Interviewer: Which surface of the target does this binder cover?

Designer: A patch of helices, loops and strands, mixing aromatic and acidic side chains, on omh6, the O-glycoside alpha-1,2-mannosyltransferase homolog 6 of Schizosaccharomyces pombe. Every complex here is a computed model, and every outcome a prediction rather than a measurement.

Interviewer: The target sequence is: MYFLILFSSNAELGEVLRTMRSVEDRFNKRFHYPWTFYGMDEFTEYFMSTTSTIASGHCEYGTKGITYTNHLQFILTISYLVHWDLSQVKPLVENNRLYQQRADALAQENLSYVYSPLFHSFQDWVVRSLLYHPQLEYDYVWRIEPGLKLVCEEKKDIFSTFKDSDIVFTNHVCERKHSGIYAMEEAIEEYKILNTQGDFSNIWVYSNNYTYCKYWPFNEILSLKQIRHNQTYTNLINYLLGSGGTYYHRWTESDILSAAFGVLRARANHMESVGFFLNDDVHYCPETIPYTGRCACL

The starting binder, a 124-residue nanobody, is: EVQLLESGGGEVQPGGSLRLSCAASGFTFSSYAISWYRQAPGKQREWVSTITSGGSTYYAESVKGRFTISRDNAKNTLYLQMSSLRAEDTAVYYCAKDWPWRRYSDNSKYTDYWGQGTLVTVKP

Co-folded model of the target and the binder:
Amino acid sequence: MYFLILFSSNAELGEVLRTMRSVEDRFNKRFHYPWTFYGMDEFTEYFMSTTSTIASGHCEYGTKGITYTNHLQFILTISYLVHWDLSQVKPLVENNRLYQQRADALAQENLSYVYSPLFHSFQDWVVRSLLYHPQLEYDYVWRIEPGLKLVCEEKKDIFSTFKDSDIVFTNHVCERKHSGIYAMEEAIEEYKILNTQGDFSNIWVYSNNYTYCKYWPFNEILSLKQIRHNQTYTNLINYLLGSGGTYYHRWTESDILSAAFGVLRARANHMESVGFFLNDDVHYCPETIPYTGRCACL
Amino acid sequence: EVQLLESGGGEVQPGGSLRLSCAASGFTFSSYAISWYRQAPGKQREWVSTITSGGSTYYAESVKGRFTISRDNAKNTLYLQMSSLRAEDTAVYYCAKDWPWRRYSDNSKYTDYWGQGTLVTVKP
């Protein structure tokens, strides 16, 4: 079982250190799980030395994609960013009237980054490339957003509550549907028609005509074991992304993963007993606060 | 308030060079990727180049080898060095604050800010 901080940068070192201090003090000093850092830029010596000093477990730094024939050497080597050539998105976005019209409409719906090839290509890359990366040999990863802090001391191993049959252990967030989400629902209905043998469920944890709830990607445990070895899941992901949905509809990785887990009736567990803050904007207090937990909720 | 101020445009002959600048304020410049976009009259706005917070660079195929993006985080300034300019490079050039990835609250808010742009004209 391993920790994973996905997509940090040298500029975020201060928030990374505050998060690591919180998680180490309140959990990992007893369990010594390794930390993995992934960024688009090469990590500086200062970033690596400072973070490794705080960690109670081994640190790995994935700053670039690494081409290995033997991935056992990934553990201690410098990784490099996956260089995606943003020009490869040109047929989808440049000189494409449909893309421009959809981007303008999504911008009017108060969505961020609707014009950003960096954002769109990254959402696709995470779902189709990173989670399948051969150098991520972990069975389970805890995705921790920089800025996250634990509310209470977690004396029990959080990973021990995660069953082998669970694909995700997290909370959910609910948002208003935008036009891109309706497009995803249509694409899923098309997929169901093409795959009549499947026993499909509702896409979202909860939805109505105007809102949907999805798994929260900033504090979650994922089973990479199940994601990588489930061909039905992989086929669904490739169908959804083959249309260019991250570009045309501004789908996020969270939208895509939550829809796929929902449709395929993947087992979820809910992180109700683990309290956290994320920056100053979001916090979750557990319903019961243990006497000896050194809790700081509020 | 986010502000992006482009400068350095002008008229050049084919094969010529220009250097564009973008002065940024109202946000932590060093934490964001910053991008150049361009828009020719009557055409869609298109992506030109991106530089990440740590200095990794990416280019549209149409400008690779001719354009160089750079940033000076101490001065909160983005640059685009353009060389071997062609008539099809004629456009208004915009810089934009790009995605920092890993900021949930930022992701729920529209953050695509553009300056007024700077016109680059490559004479026929």

Numbering runs sequentially along each chain, without an antibody scheme. What happens with R103->W in the binder's CDR3?

Designer: R103 hydrogen-bonds through its backbone to target E145. The swap leaves predicted binding about level, so the start remains the reference, our best design so far. The pose shifts, and tryptophan meets target F7, V126, L130 and R143 and hydrogen-bonds to E253. The rearrangement may offset those gains.

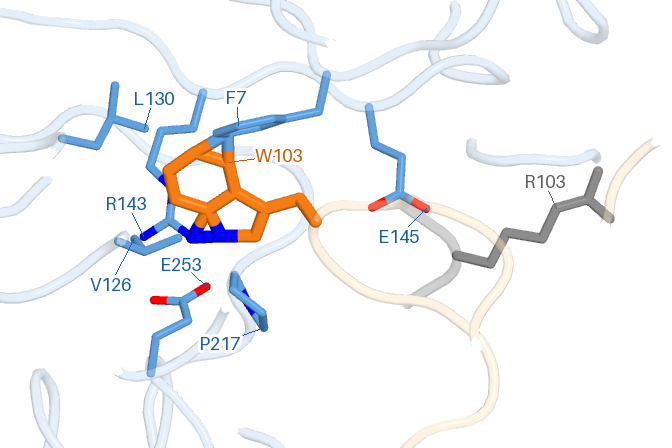
R103->W near target F7, R143, E145 and E253, with the old side chain gray, the new one orange and target residues blue. These views use one predicted model apiece and draw its polar contacts as dashes; some don't hold up in repeat predictions, and the text doesn't count them.

Interviewer: And R103->G?

Designer: This starts from the same arginine, with its backbone bond to target E145. Glycine comes out ahead in the prediction, and this design becomes the reference. G103 only grazes target E145 and F218, while binder Q44 gains contact with target D104. Glycine may let the loop settle more comfortably.

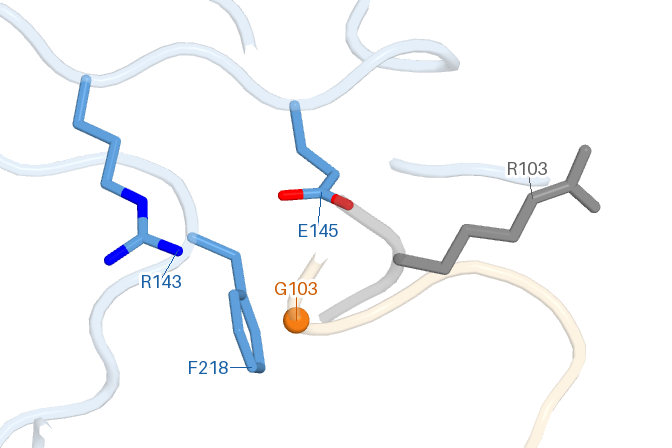
R103->G beside target R143, E145 and F218.

Interviewer: What about S56->I in CDR2?

Designer: S56 hydrogen-bonds to D41 in a target loop. The modelled interaction gets much weaker, so serine stays. No reliable pose emerges, but isoleucine has no hydroxyl for that bond and would probably put hydrocarbon against a carboxylate.

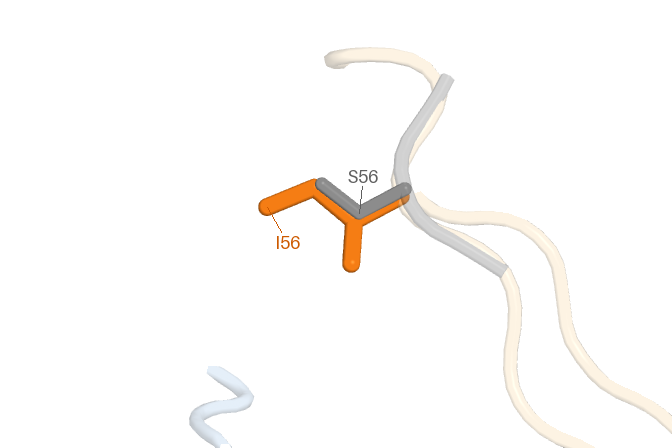
S56->I, with the old binder overlaid on the new pose.

Interviewer: The next round pairs W99->V with W101->L in CDR3.

Designer: W99 rests against target Y113, F119 and F122, and W101 against target S8, G39, M40, W84, F122 and W125. The pair probably comes out behind in the prediction and is dropped. In a shifted pose, V99 keeps target Y113 and F119, while L101 moves to target S9 and E12. Smaller side chains seem to cover this aromatic surface less well, though neither swap is isolated.

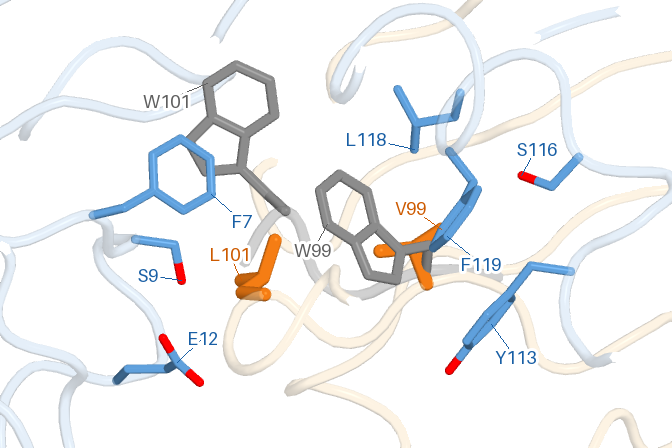
W99->V and W101->L among target S9, E12, Y113 and F119.

Interviewer: How do P100->L and N107->F fare together?

Designer: Both CDR3 residues meet target Y113, the proline only lightly. The combination is predicted to weaken binding sharply, and the reference stands. There is no trustworthy pose to inspect. Losing proline's rigidity or adding bulk could disturb the loop, and either swap might be responsible.

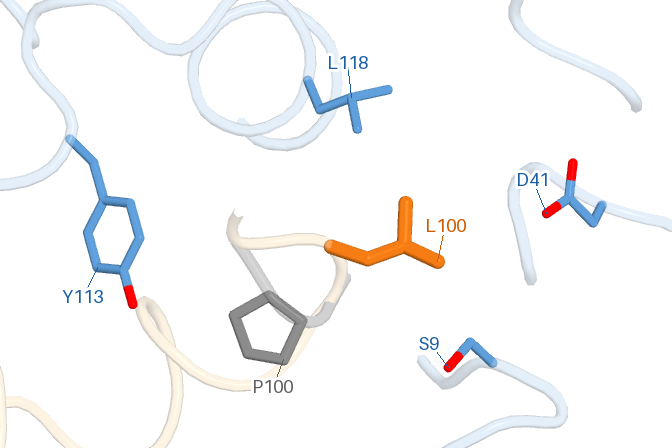
P100->L with target S9, D41, Y113 and L118.

Interviewer: What does G103->E do?

Designer: The glycine lightly contacts target E145 and F218. Glutamate falls far behind in the prediction, so G103 stays. The model finds no dependable placement. Since arginine and tryptophan are both tolerated here, repulsion from target E145 is a likelier cause than size alone.

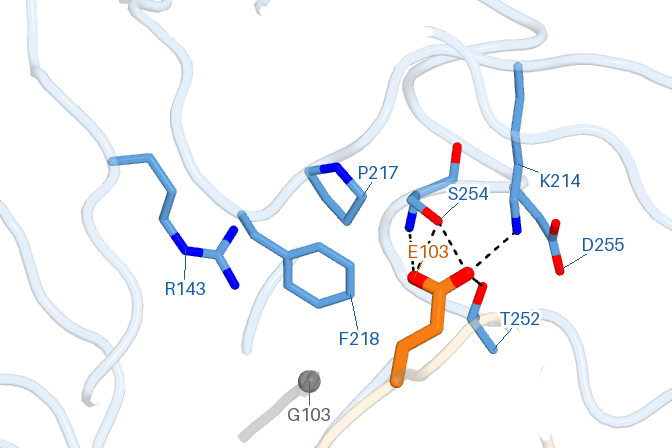
G103->E near target R143, K214, F218 and D255.

Interviewer: And W99->F together with N107->L?

Designer: W99 lies against target Y113, F119 and F122, and N107 also contacts that tyrosine. The modelled interaction gets stronger, and both swaps enter the reference. F99 keeps those aromatic partners and adds target L118, while L107 makes no lasting contact. Phenylalanine may fit this largely helical patch better, but the credit belongs to the pair.

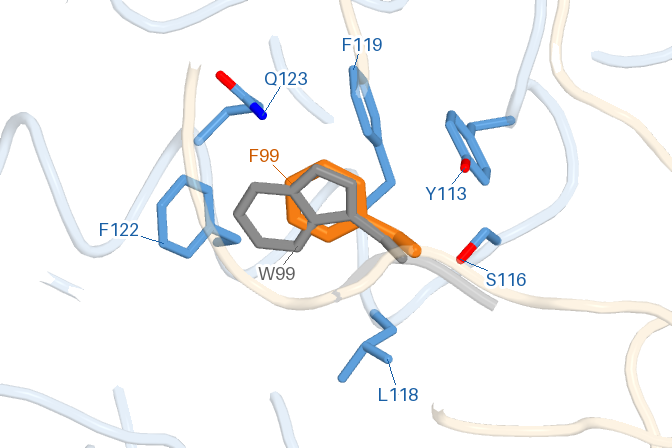
W99->F among target Y113, L118, F119 and F122.

Interviewer: What about W101->T on its own?

Designer: W101 now spans target F7, Y38, G39, M40, K64, F122 and W125. The swap is predicted to weaken binding, with some doubt, and tryptophan stays. Threonine retains only target M40, the pose shifts, and binder F99 loses target L118. As with leucine, a smaller side chain apparently cannot span what the broad ring does.

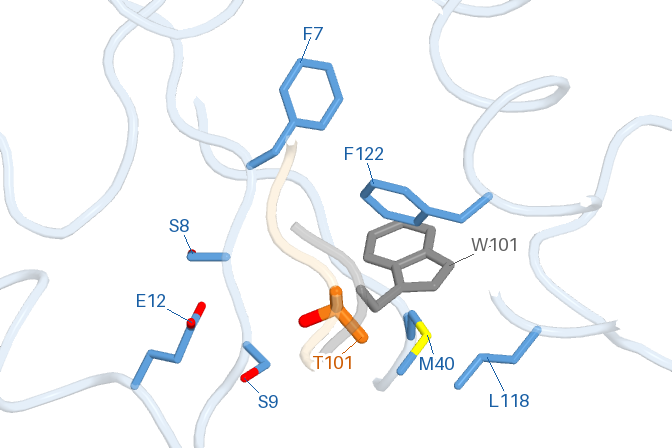
W101->T with target F7, M40, L118 and F122.

Interviewer: This round combines D98->S with F99->W.

Designer: D98, in CDR3, hydrogen-bonds to target S116, and F99 sits against target Y113, L118, F119 and F122. This variant comes out far behind in the prediction and is set aside. It has no reliable pose. Earlier references carry W99, which casts suspicion on losing D98, but this round cannot separate the two.

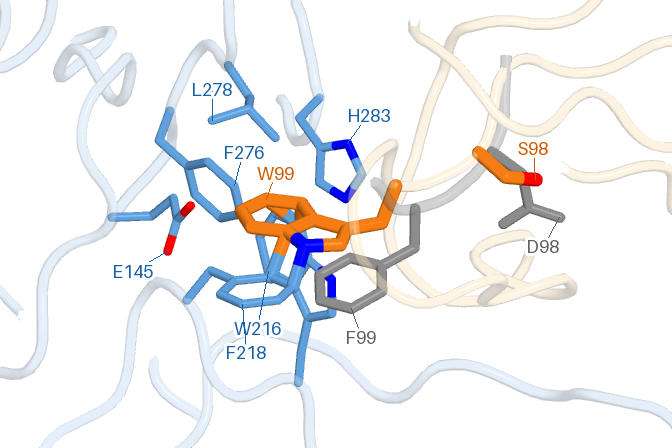
D98->S and F99->W with target E145, W216, F218 and L278.

Interviewer: Further along CDR3, what comes of D106->F?

Designer: D106 just brushes target Y113. The swap is predicted to weaken binding greatly, so the reference holds. Phenylalanine reaches target V173, K214, W216, P217, F218 and S254, but the pose moves and binder Y104 loses target F218. The new ring may displace a more useful interaction.

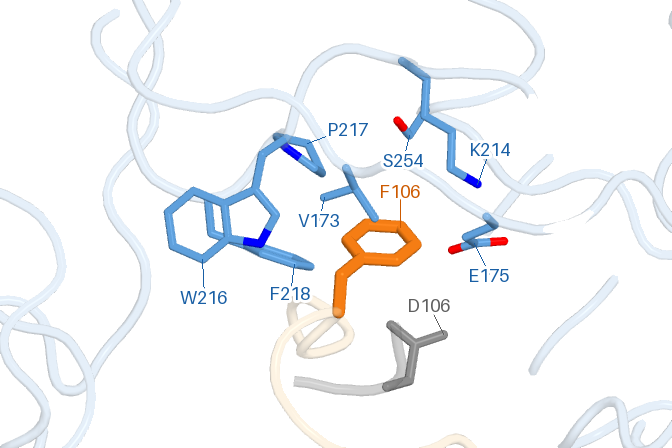
D106->F among target V173, W216, P217 and F218.

Interviewer: And D106->V?

Designer: Again the aspartate has only that glancing contact with target Y113. Valine is predicted to strengthen binding and joins the reference. It merely skims target E175, while binder D112 gains contact with target Y113. These contacts explain little. Perhaps removing the charge helps, provided the replacement is small enough to preserve the pose.

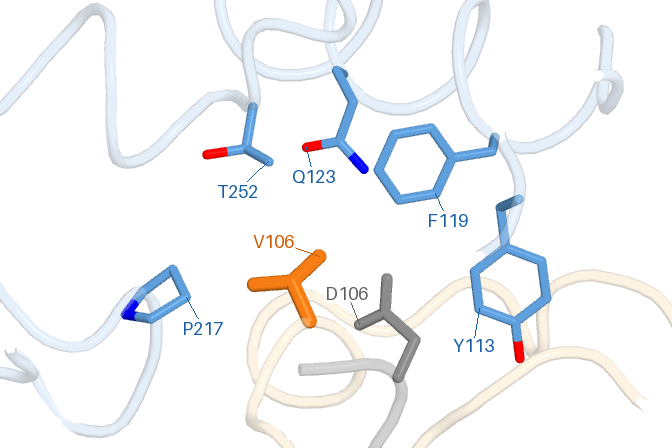
D106->V near target Y113, F119, Q123 and P217.

Interviewer: How does D98->A fare?

Designer: The aspartate hydrogen-bonds to target S116. With alanine the modelled interaction gets far weaker, so D98 is kept. No convincing pose remains. This single swap shows that the prediction depends on D98, plausibly because its carboxylate anchors the base of CDR3 in a way that alanine, and perhaps serine, cannot.

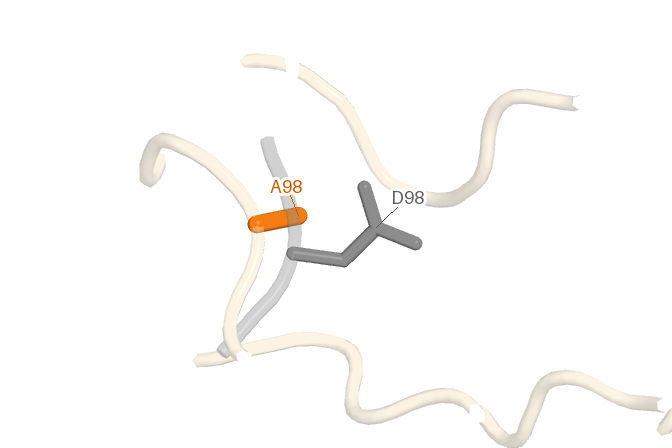
D98->A, with the old binder superimposed on the new pose.

Interviewer: What about F99->I?

Designer: F99 nestles against target Y113, L118, F119 and F122. Isoleucine comes out far behind in the prediction, and phenylalanine stays. I99 touches the same residues, but the pose shifts and binder W101 loses target F122 and W125. A flat ring at 99 may help position W101, which would also fit the earlier variant containing V99.

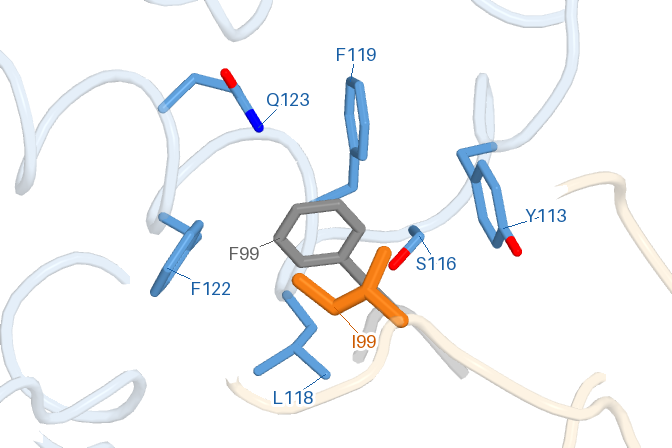
F99->I among target Y113, L118, F119 and F122.

Interviewer: And Y104->P, also in CDR3?

Designer: Y104 lies against target E145, F218 and L278. The modelled interaction becomes much weaker, so tyrosine is retained. In a shifted pose, proline hardly reaches target F122, Q123 and F218. Binder R102 loses target P146, and G103 loses its backbone bond to target E145. Proline probably both removes ring packing and distorts the neighbouring backbone.

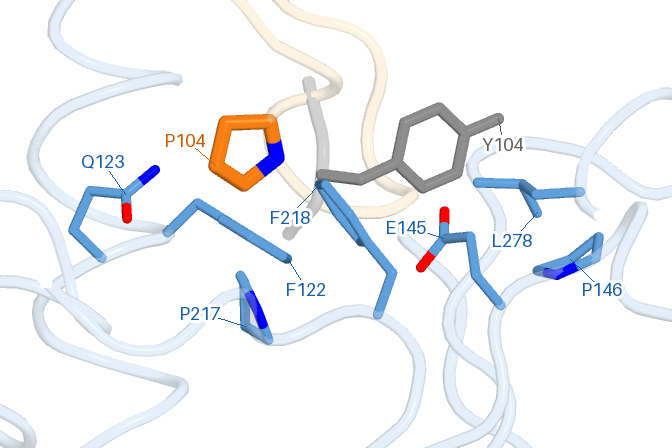
Y104->P near target F122, E145, F218 and L278.

Interviewer: Which design ranks highest overall?

Designer: The one carrying W99->F, R103->G, D106->V and N107->L, which comes out far ahead of the start in the prediction and has a confidently modelled interface. Its sequence is: EVQLLESGGGEVQPGGSLRLSCAASGFTFSSYAISWYRQAPGKQREWVSTITSGGSTYYAESVKGRFTISRDNAKNTLYLQMSSLRAEDTAVYYCAKDFPWRGYSVLSKYTDYWGQGTLVTVKP

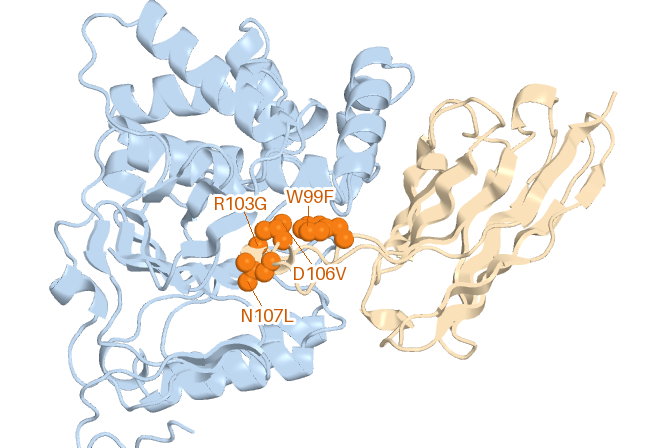
The whole final complex, with the target pale blue, the binder pale orange and side chains that differ from the start as orange spheres.

Interviewer: So what does this target want from a binder?

Designer: The predictions favor an aromatic CDR3: phenylalanine at 99 against target Y113, L118, F119 and F122, tryptophan at 101 reaching from target M40 to W125, and tyrosine at 104 on target F218 and L278. Polar anchors support these rings, with binder D98 bonded to target S116 and binder S56 to target D41.

They also favor glycine at binder position 103 and compact, uncharged valine at 106, while leucine at 107 is supported only alongside F99. Avoid stripping the polar anchors, trading the rings for nonaromatic side chains, or placing an acid at 103 or a bulky ring at 106. Extra contacts bring no predicted gain here when the pose shifts to make them.